# Side-chain preferences of a minibinder against a bacterial HTH asnC-type domain-containing protein

The target was a bacterial HTH asnC-type domain-containing protein, with the sequence: MDAKLRLDAIGRTLVLALQENARASYAELGRLVGLSPPAVAERVKRLEDQGVIKGFRAEVDRGRLGYGMSAFVRLRCRAETFPAVEAFARTVTEVVECHEVAGEDAYVFKVVARSIQHLDEILLRLAAFGATTSSLILSSPVAGRVLPPAGE

The starting design was a 93-residue minibinder: SELFEQMQELARQMFPYMRVLRRLGKEQRGRHIEFNEEAPLKNPEGAKKTAQLARQQAQRLLPEDEEAREIVAKLSPLIDEFIVVEAEYKRLN

Folding the sequences together gives this model.
């Protein structure tokens, strides 16, 4: 049993606060949890080392970057093509998610594109692996929800 | 508004043609675009974009299919009219 993955009350609060605002200062976080800024820095570093915090990056609006189209694509393909499908997903930047799923389809992708023509080109490349069903994403009322650690 | 209702109606008129393109794409290429026929009520722009994707796919994959060509010919004026109405709607709102 690996106890290094357990979170105490301070760790749980820091994880929540940093999910909501990754730019929160260690002084602000320290006031929240009752620790000095250096103690917060040490706690955050431990959360990173333990893999609880996987990293920090800016959350961006892909539409403002020019990617105004997105779709979910289900792919039905033969098992011998799985390695090629996964290699495609890892190398094609417009594939922002790729999931192996249970059921008749083997994979579900989330793809983004600059235009309808660009999206069609991506879908054509996916269709080389097998049969596809595409659903254009019309809106995303919830995306990137902040989650408290389980067990609250 | 009257312009938004025009957009909704134009988007609704696209769906019979989109159903044909979906059937042809699925049957002939194993590819199809899903859509929600109630989408024009809330999001006529989204419905129009779905029609544009369906047309683009049909033109690429079924260029010699007579039924697909006929359906694209009927769908395109609806898309064109929607774009005109949409531009005026956005200018006013």
């Amino acid at each position: 049993m690996d106890a290094k993955l357990r979170l105490d009350a301070i760790g749980r609060t820091l994880v929540l606060a940093l999910q909501e605002n990754a730019r929160a200062s260690y002084a602000e976080l320290g006031r929240l949890v009752g620790l000095s800024p250096p103690a917060v820095a040490e706690r955050v570093k431990r959360l990173e080392d333990q893999g609880v915090i996987k990293g920090f990056r800016a959350e961006v609006d892909r539409g403002r970057l020019g990617y105004g189209m997105s779709a979910f694509v289900r792919l039905r393909c033969r098992a011998e093509t799985f390695p090629a499908v996964e290699a495609f997903a890892r190398t094609v930047t417009e594939v922002v998610e790729c999931h192996e799923v249970a059921g008749e389809d083997a994979y579900v992708f989330k793809v983004v594109a600059r235009s309808i023509q660009h999206l069609d080109e991506i879908l054509l490349r996916l269709a080389a692996f097998g049969a596809t069903t595409s659903s254009l994403i019309l809106s995303s009322p919830v995306a990137g929800r902040v989650l408290p650690p389980a067990g609250e | 508004s009257e312009l938004f209702e025009q957009m909704q109606e134009l988007a609704r008129q696209m769906f019979p043609y989109m159903r044909v393109l979906r059937r042809l794409g699925k049957e002939q290429r194993g590819r199809h675009i899903e859509f929600n026929e109630e989408a024009p009520l809330k999001n006529p722009e989204g419905a129009k974009k779905t029609a544009q994707l369906a047309r683009q796919q049909a033109q690429r994959l079924l260029p010699e299919d007579e039924e697909a060509r006929e359906i694209v010919a009927k769908l395109s004026p609806l898309i064109d009219e929607f774009i005109v109405v949409e531009a005026e709607y956005k200018r006013l709102n």

The site combined a target strand, around Thr132 to Leu136, with a helical face bearing Ile116, Leu119, Asp120, Leu123 and Leu124. The target's Met69, Arg74 and loop residue Leu138 also lay at the site. Binder residues 30 to 34 paired with the strand through backbone hydrogen bonds, while the binder's third helix rested against the helical face.

All structures and binding changes described here were computed, and none was measured. Each variant was built on and compared with the current lead, initially the starting design.

## Leu53 to Lys and Gln56 to Met

Mutating Leu53 to Lys and Gln56 to Met was predicted to diminish binding severely. In the binder's third helix, Leu53 had nestled among the target's Ile116, Leu119, Asp120 and Leu123, while Gln56 met Ile116 and Asp120. The variant could not be placed reliably. Burying a charge in this largely nonpolar patch was a plausible cause, though neither mutation was tested alone.

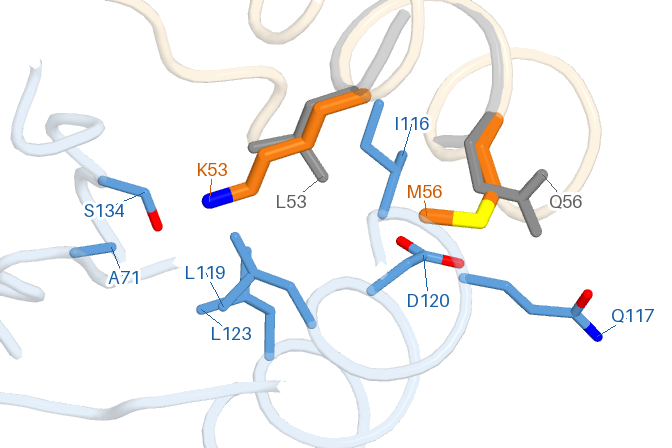
Leu53 to Lys and Gln56 to Met, overlaid on the earlier pose, with old side chains gray, new ones orange and target residues, including Ile116, Asp120 and Leu123, blue. Dashes in these pictures mark polar contacts in a single prediction; the discussion ignores those that don't recur across predictions.

## Pro40 to Leu

Pro40 to Leu was predicted to boost binding greatly, and this variant became the current lead. Proline, in the binder's second helix, had made no consistent target contact, whereas leucine lay against the target's Leu138. The added hydrophobic contact, perhaps helped by a more stable helix, apparently outweighed the loss of a salt bridge between binder Arg31 and target Asp120.

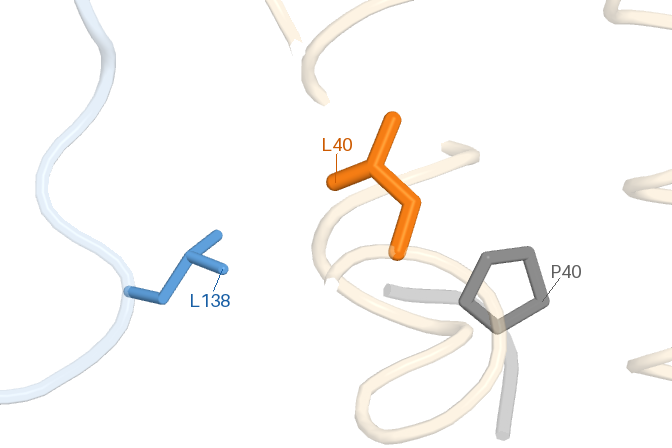
Pro40 to Leu beside target Leu138.

## Ala39 to Lys

Predicted binding was essentially unchanged by Ala39 to Lys, which was not kept. This second-helix alanine had only grazed the target's Leu138, and lysine found no lasting partner.

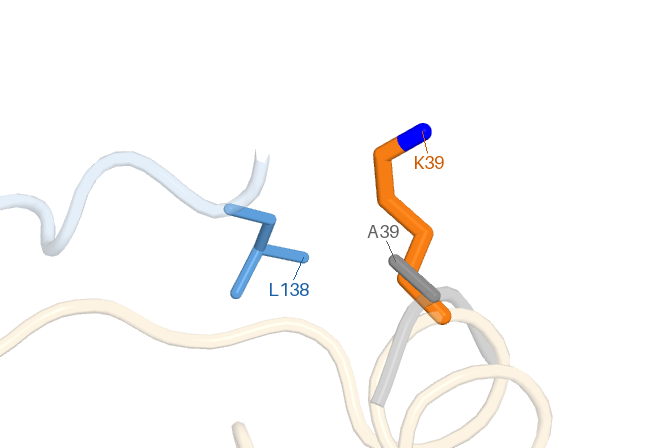
Ala39 to Lys, with target Leu138.

## Thr50 to Ile

Thr50 to Ile left predicted binding about level, and the current lead stood. Isoleucine turned a marginal third-helix contact with the target's Leu136 into a fuller one, and binder Lys49 also reached that leucine. The extra contact brought no evident benefit.

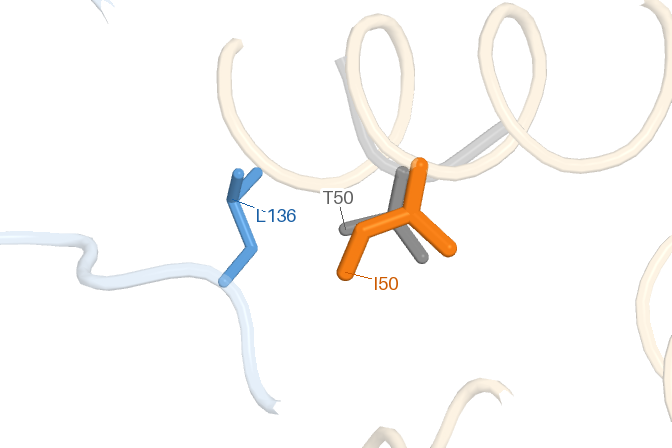
Thr50 to Ile beside target Leu136.

## Lys49 to Trp

Replacing Lys49 with Trp made little predicted difference, so lysine stayed. Both side chains leaned from the third helix onto the target's Met69, and the large ring gained no new partner.

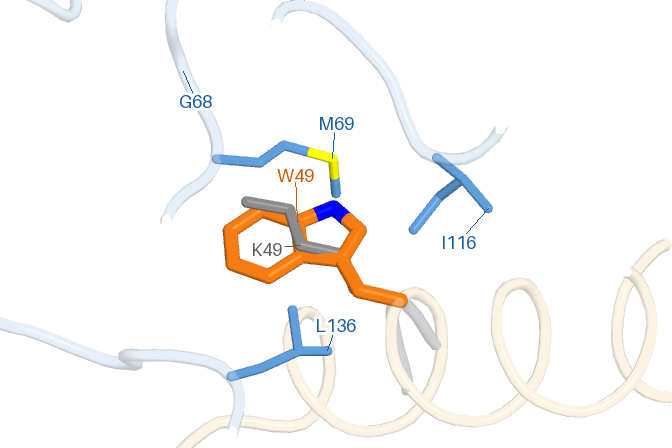
Lys49 to Trp, with target Met69, Ile116 and Leu136.

## Glu34 to Asp and Gln56 to Phe

Together, Glu34 to Asp and Gln56 to Phe were predicted to diminish binding. In the current lead, loop residue Glu34 formed a salt bridge with the target's Arg74, contacted Thr133 and hydrogen-bonded to Ser135. Aspartate, one methylene shorter, kept only the backbone bond to target Ser134.

Phe56 gave up a hydrogen bond to target Asp120 and traded contact with Ile116 for Gln117, while binder Leu53 lost touch with target Leu119. Either mutation could have been responsible.

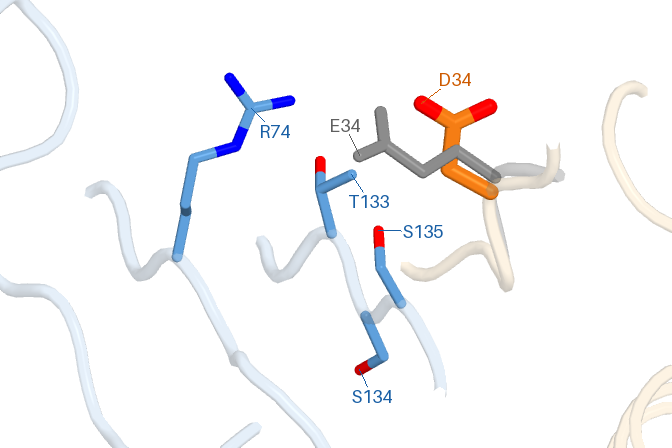
Glu34 to Asp, with target Arg74 and Thr133 to Ser135.

## Asn43 to Glu

Asn43 to Glu was predicted to be roughly neutral and was not retained. This binder loop position remained peripheral: asparagine had brushed the target's Leu138, and glutamate only skimmed Leu138 and Ser139.

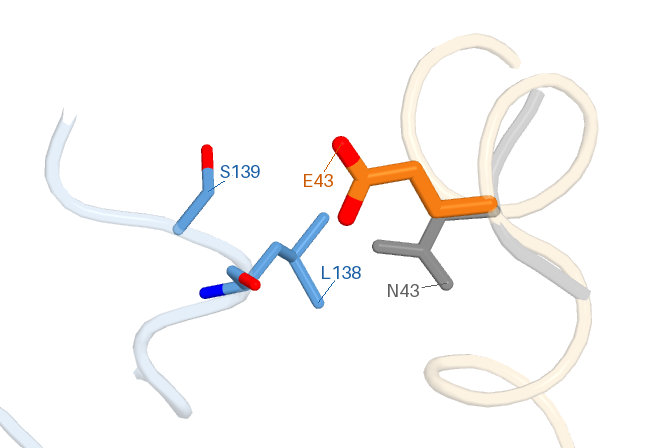
Asn43 to Glu near target Leu138 and Ser139.

## Gly30 to Gln and Lys49 to Val

The variant carrying Gly30 to Gln and Lys49 to Val had diminished predicted binding. Gln30 kept the backbone bond to target Thr132 and added contact with Ala131, while Val49 met target Leu136 as well as Met69. These gains did not explain the decline. Possibly the binder loop needed glycine's conformational freedom.

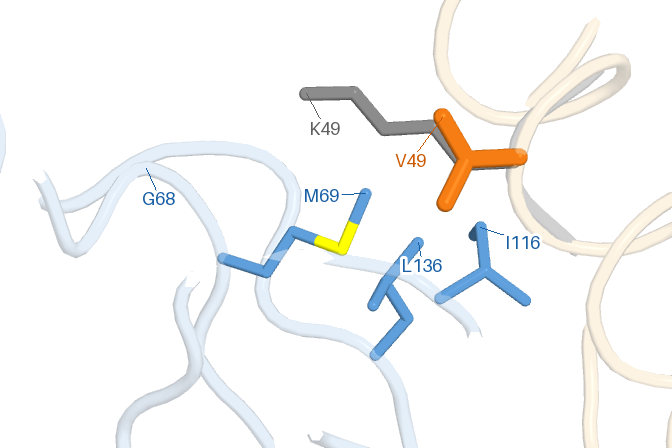
Lys49 to Val, with target Met69, Ile116 and Leu136.

## Gln52 to Ile and Leu53 to Ser

Gln52 to Ile with Leu53 to Ser was predicted to diminish binding sharply. Gln52 had adjoined the target's Ile116, and Leu53 had reached both the helical face and target Leu136, but no dependable arrangement emerged for the variant. Small, polar serine probably could not fill leucine's place, although a cost from Ile52 could not be excluded.

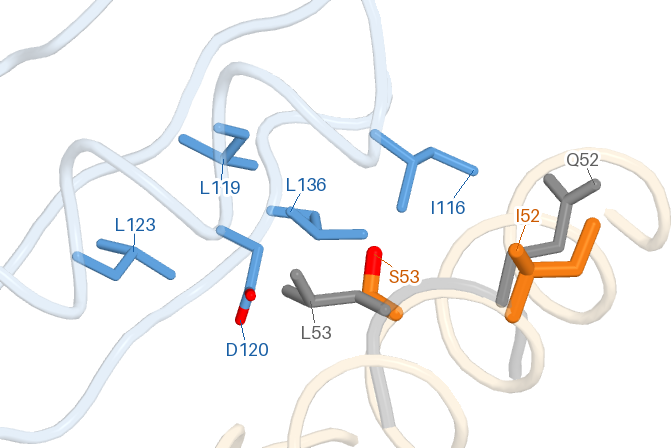
Gln52 to Ile and Leu53 to Ser, with target Ile116, Leu119, Leu123 and Leu136.

## Glu34 to Arg and Ala39 to Leu

Combining Glu34 to Arg with Ala39 to Leu was predicted to diminish binding. Arg34 retained contact with the target's Thr133 and Ser134 but lost the links to Arg74 and Ser135, and Leu39 made no stable contact. As with aspartate, the result suggested that position 34 benefited from both glutamate's charge and its reach, though neither variant isolated it.

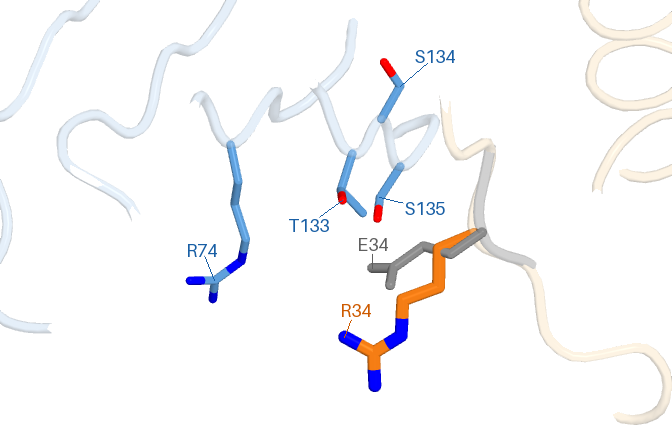
Glu34 to Arg, with target Arg74 and Thr133 to Ser135.

## Asn43 to His and Lys49 to Asn

A boost in binding was predicted for Asn43 to His with Lys49 to Asn, and both entered the current lead. Histidine settled against the target's Leu138, which asparagine had scarcely reached, and Asn49 preserved the contact with target Met69. Binder Glu34 fitted less closely against target Ser135. Better coverage of Leu138 would echo the effect of Leu40, but the gain belonged to the pair.

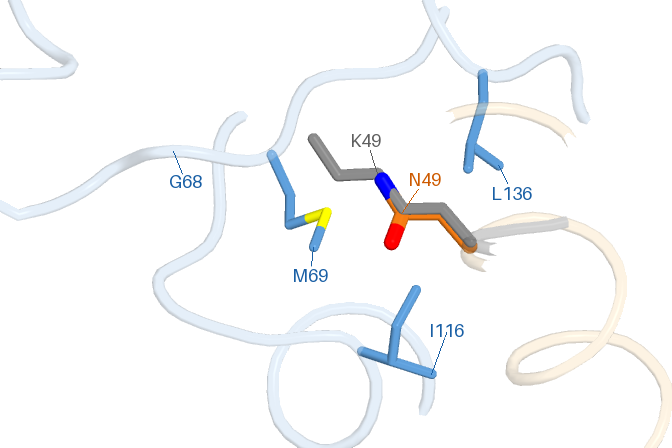
Lys49 to Asn, with target Met69, Ile116 and Leu136.

## His32 to Asp and Ala39 to Met

His32 to Asp and Ala39 to Met were jointly predicted to boost binding and were carried forward. In the binder's strand, Asp32 kept histidine's backbone bonds to target Thr132 and Ser134 and its contact with Thr133. Met39 engaged target Leu138 more fully than alanine had, and binder Glu34 regained its fit against target Ser135. Improved strand pairing, added nonpolar contact or both may have contributed.

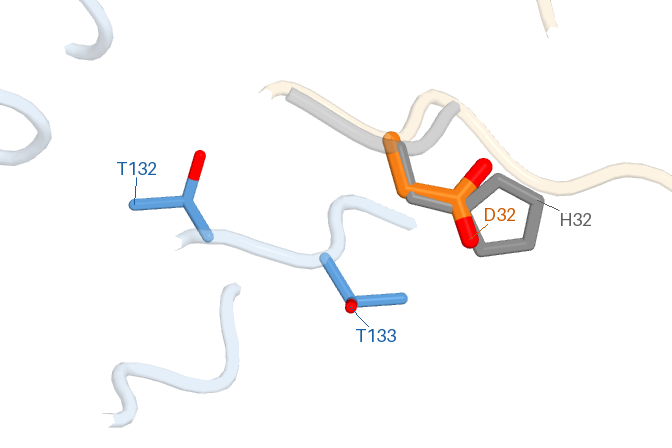
His32 to Asp beside target Thr132 and Thr133.

## Gly30 to Tyr

On its own, Gly30 to Tyr was predicted to diminish binding. Like glutamine, tyrosine preserved the backbone bond to the target's Thr132 and added contact with Ala131. The cost may therefore have come from strain or crowding in the loop entering the binder's strand.

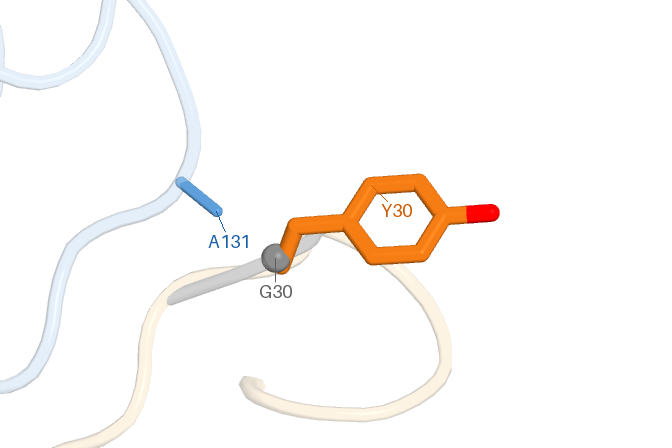
Gly30 to Tyr beside target Ala131.

## Gly30 to Trp and Arg31 to Ser

Predicted binding diminished when Gly30 became Trp and Arg31 became Ser. Trp30 lost the backbone bond to target Thr132, and Ser31 hydrogen-bonded to that threonine instead of contacting target Ala127. Elsewhere, binder Gln57 gained a hydrogen bond to target Asp120, and binder Leu53 parted from target Leu119. The result fitted a preference for glycine without isolating it.

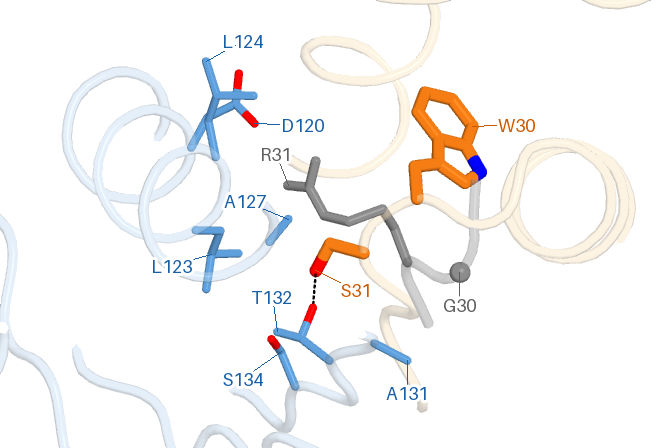
Gly30 to Trp and Arg31 to Ser, with target Asp120, Ala127, Ala131 and Thr132.

## Asp32 to Tyr

Asp32 to Tyr was predicted to diminish binding greatly. Tyrosine still met the target's Thr133 and bonded to Ser134, but the backbone bond to Thr132 disappeared, as did the contact between binder Leu53 and target Leu119. Since histidine and aspartate had each supported both bonds, the larger ring may have distorted the strand pairing.

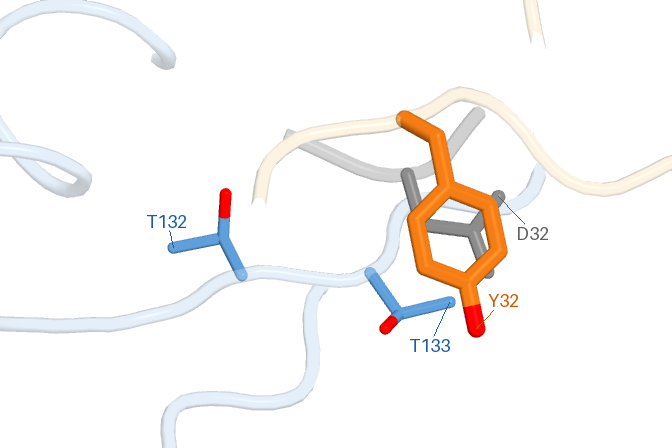
Asp32 to Tyr beside target Thr132 and Thr133.

## Ile33 to Val and Leu53 to Tyr

Pairing Ile33 to Val with Leu53 to Tyr was predicted to diminish binding. Either residue at binder strand position 33 only grazed target Ser134, and Tyr53 kept leucine's partners on the target helix, so the contacts offered no explanation. A bulky, hydroxyl-bearing ring may have fitted less well, or valine may have loosened the binder's own packing.

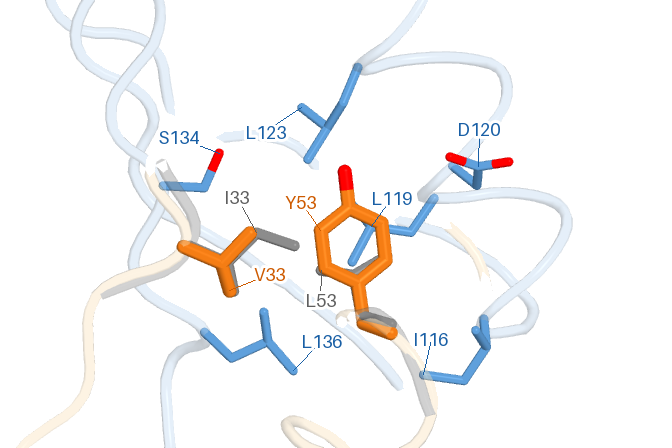
Ile33 to Val and Leu53 to Tyr, with target Ile116, Leu119, Leu123 and Ser134.

## Arg60 to Asp and Leu61 to Arg

Arg60 to Asp with Leu61 to Arg hardly altered predicted binding, and neither was kept. Third-helix Arg60 had formed a salt bridge with target Asp120 and contacted Leu124, whereas Asp60 brought like charges together. Binder position 61 stayed at the fringe of target Leu124. Binder Arg31 took over both of Arg60's partners, which may have compensated.

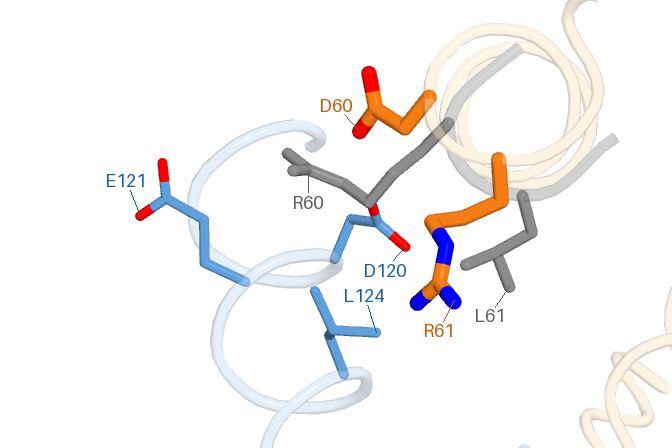
Arg60 to Asp and Leu61 to Arg, with target Asp120, Glu121 and Leu124.

## Arg31 to Gln and Met39 to Ala

No appreciable change was predicted for Arg31 to Gln with Met39 to Ala, and the current lead remained. Gln31 stayed against target Ala127 and added hydrogen bonds to Thr132 and the Gly130 backbone, while Ala39 largely withdrew from target Leu138. The effects may have cancelled, or both may have been small.

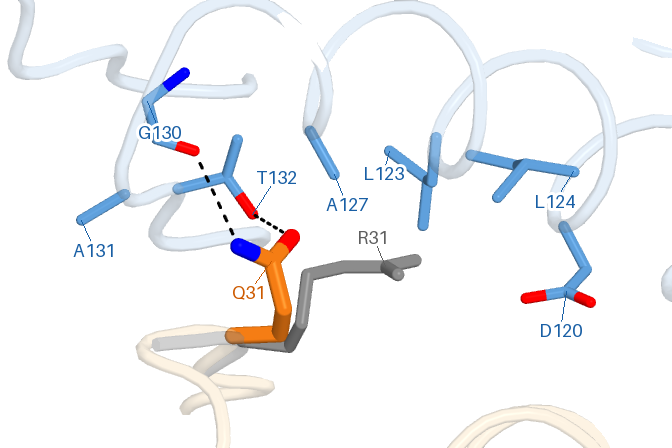
Arg31 to Gln, with target Ala127, Gly130 and Thr132.

## The final design and the target's preferences

The best design carried His32 to Asp, Ala39 to Met, Pro40 to Leu, Asn43 to His and Lys49 to Asn. Its interface was modelled with confidence, and it was predicted to bind far better than the start.

Its sequence was: SELFEQMQELARQMFPYMRVLRRLGKEQRGRDIEFNEEMLLKHPEGAKNTAQLARQQAQRLLPEDEEAREIVAKLSPLIDEFIVVEAEYKRLN

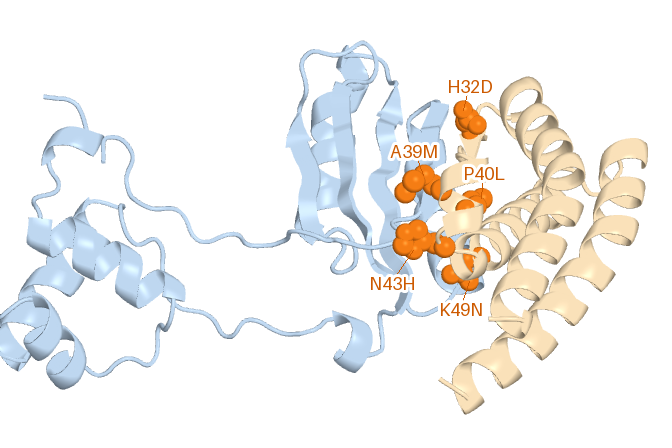
The final complex, with the target pale blue, the binder pale orange and side chains that differ from the start as orange spheres.

The predictions favored a binder that paired with the target's strand while covering the neighboring nonpolar surfaces. Along the binder's pairing segment, they preferred glycine at 30, compact aspartate at 32, and glutamate at 34 to reach target Arg74 and Ser135. Leucine at binder position 53 suited the patch formed by the target's Ile116, Leu119 and Leu123. Against target Leu138, binder Leu40 gave the clearest predicted gain, joined by Met39 and His43, whose separate contributions remained unresolved.

Binder position 49 tolerated varied side chains, and an arginine at either 60 or 31 appeared able to partner target Asp120. The predictions argued against replacing the binder's Gly30 or placing tyrosine at 32 and, on the evidence of paired mutations, against shortening Glu34, reversing its charge, or putting a charged, small polar or aromatic residue at 53.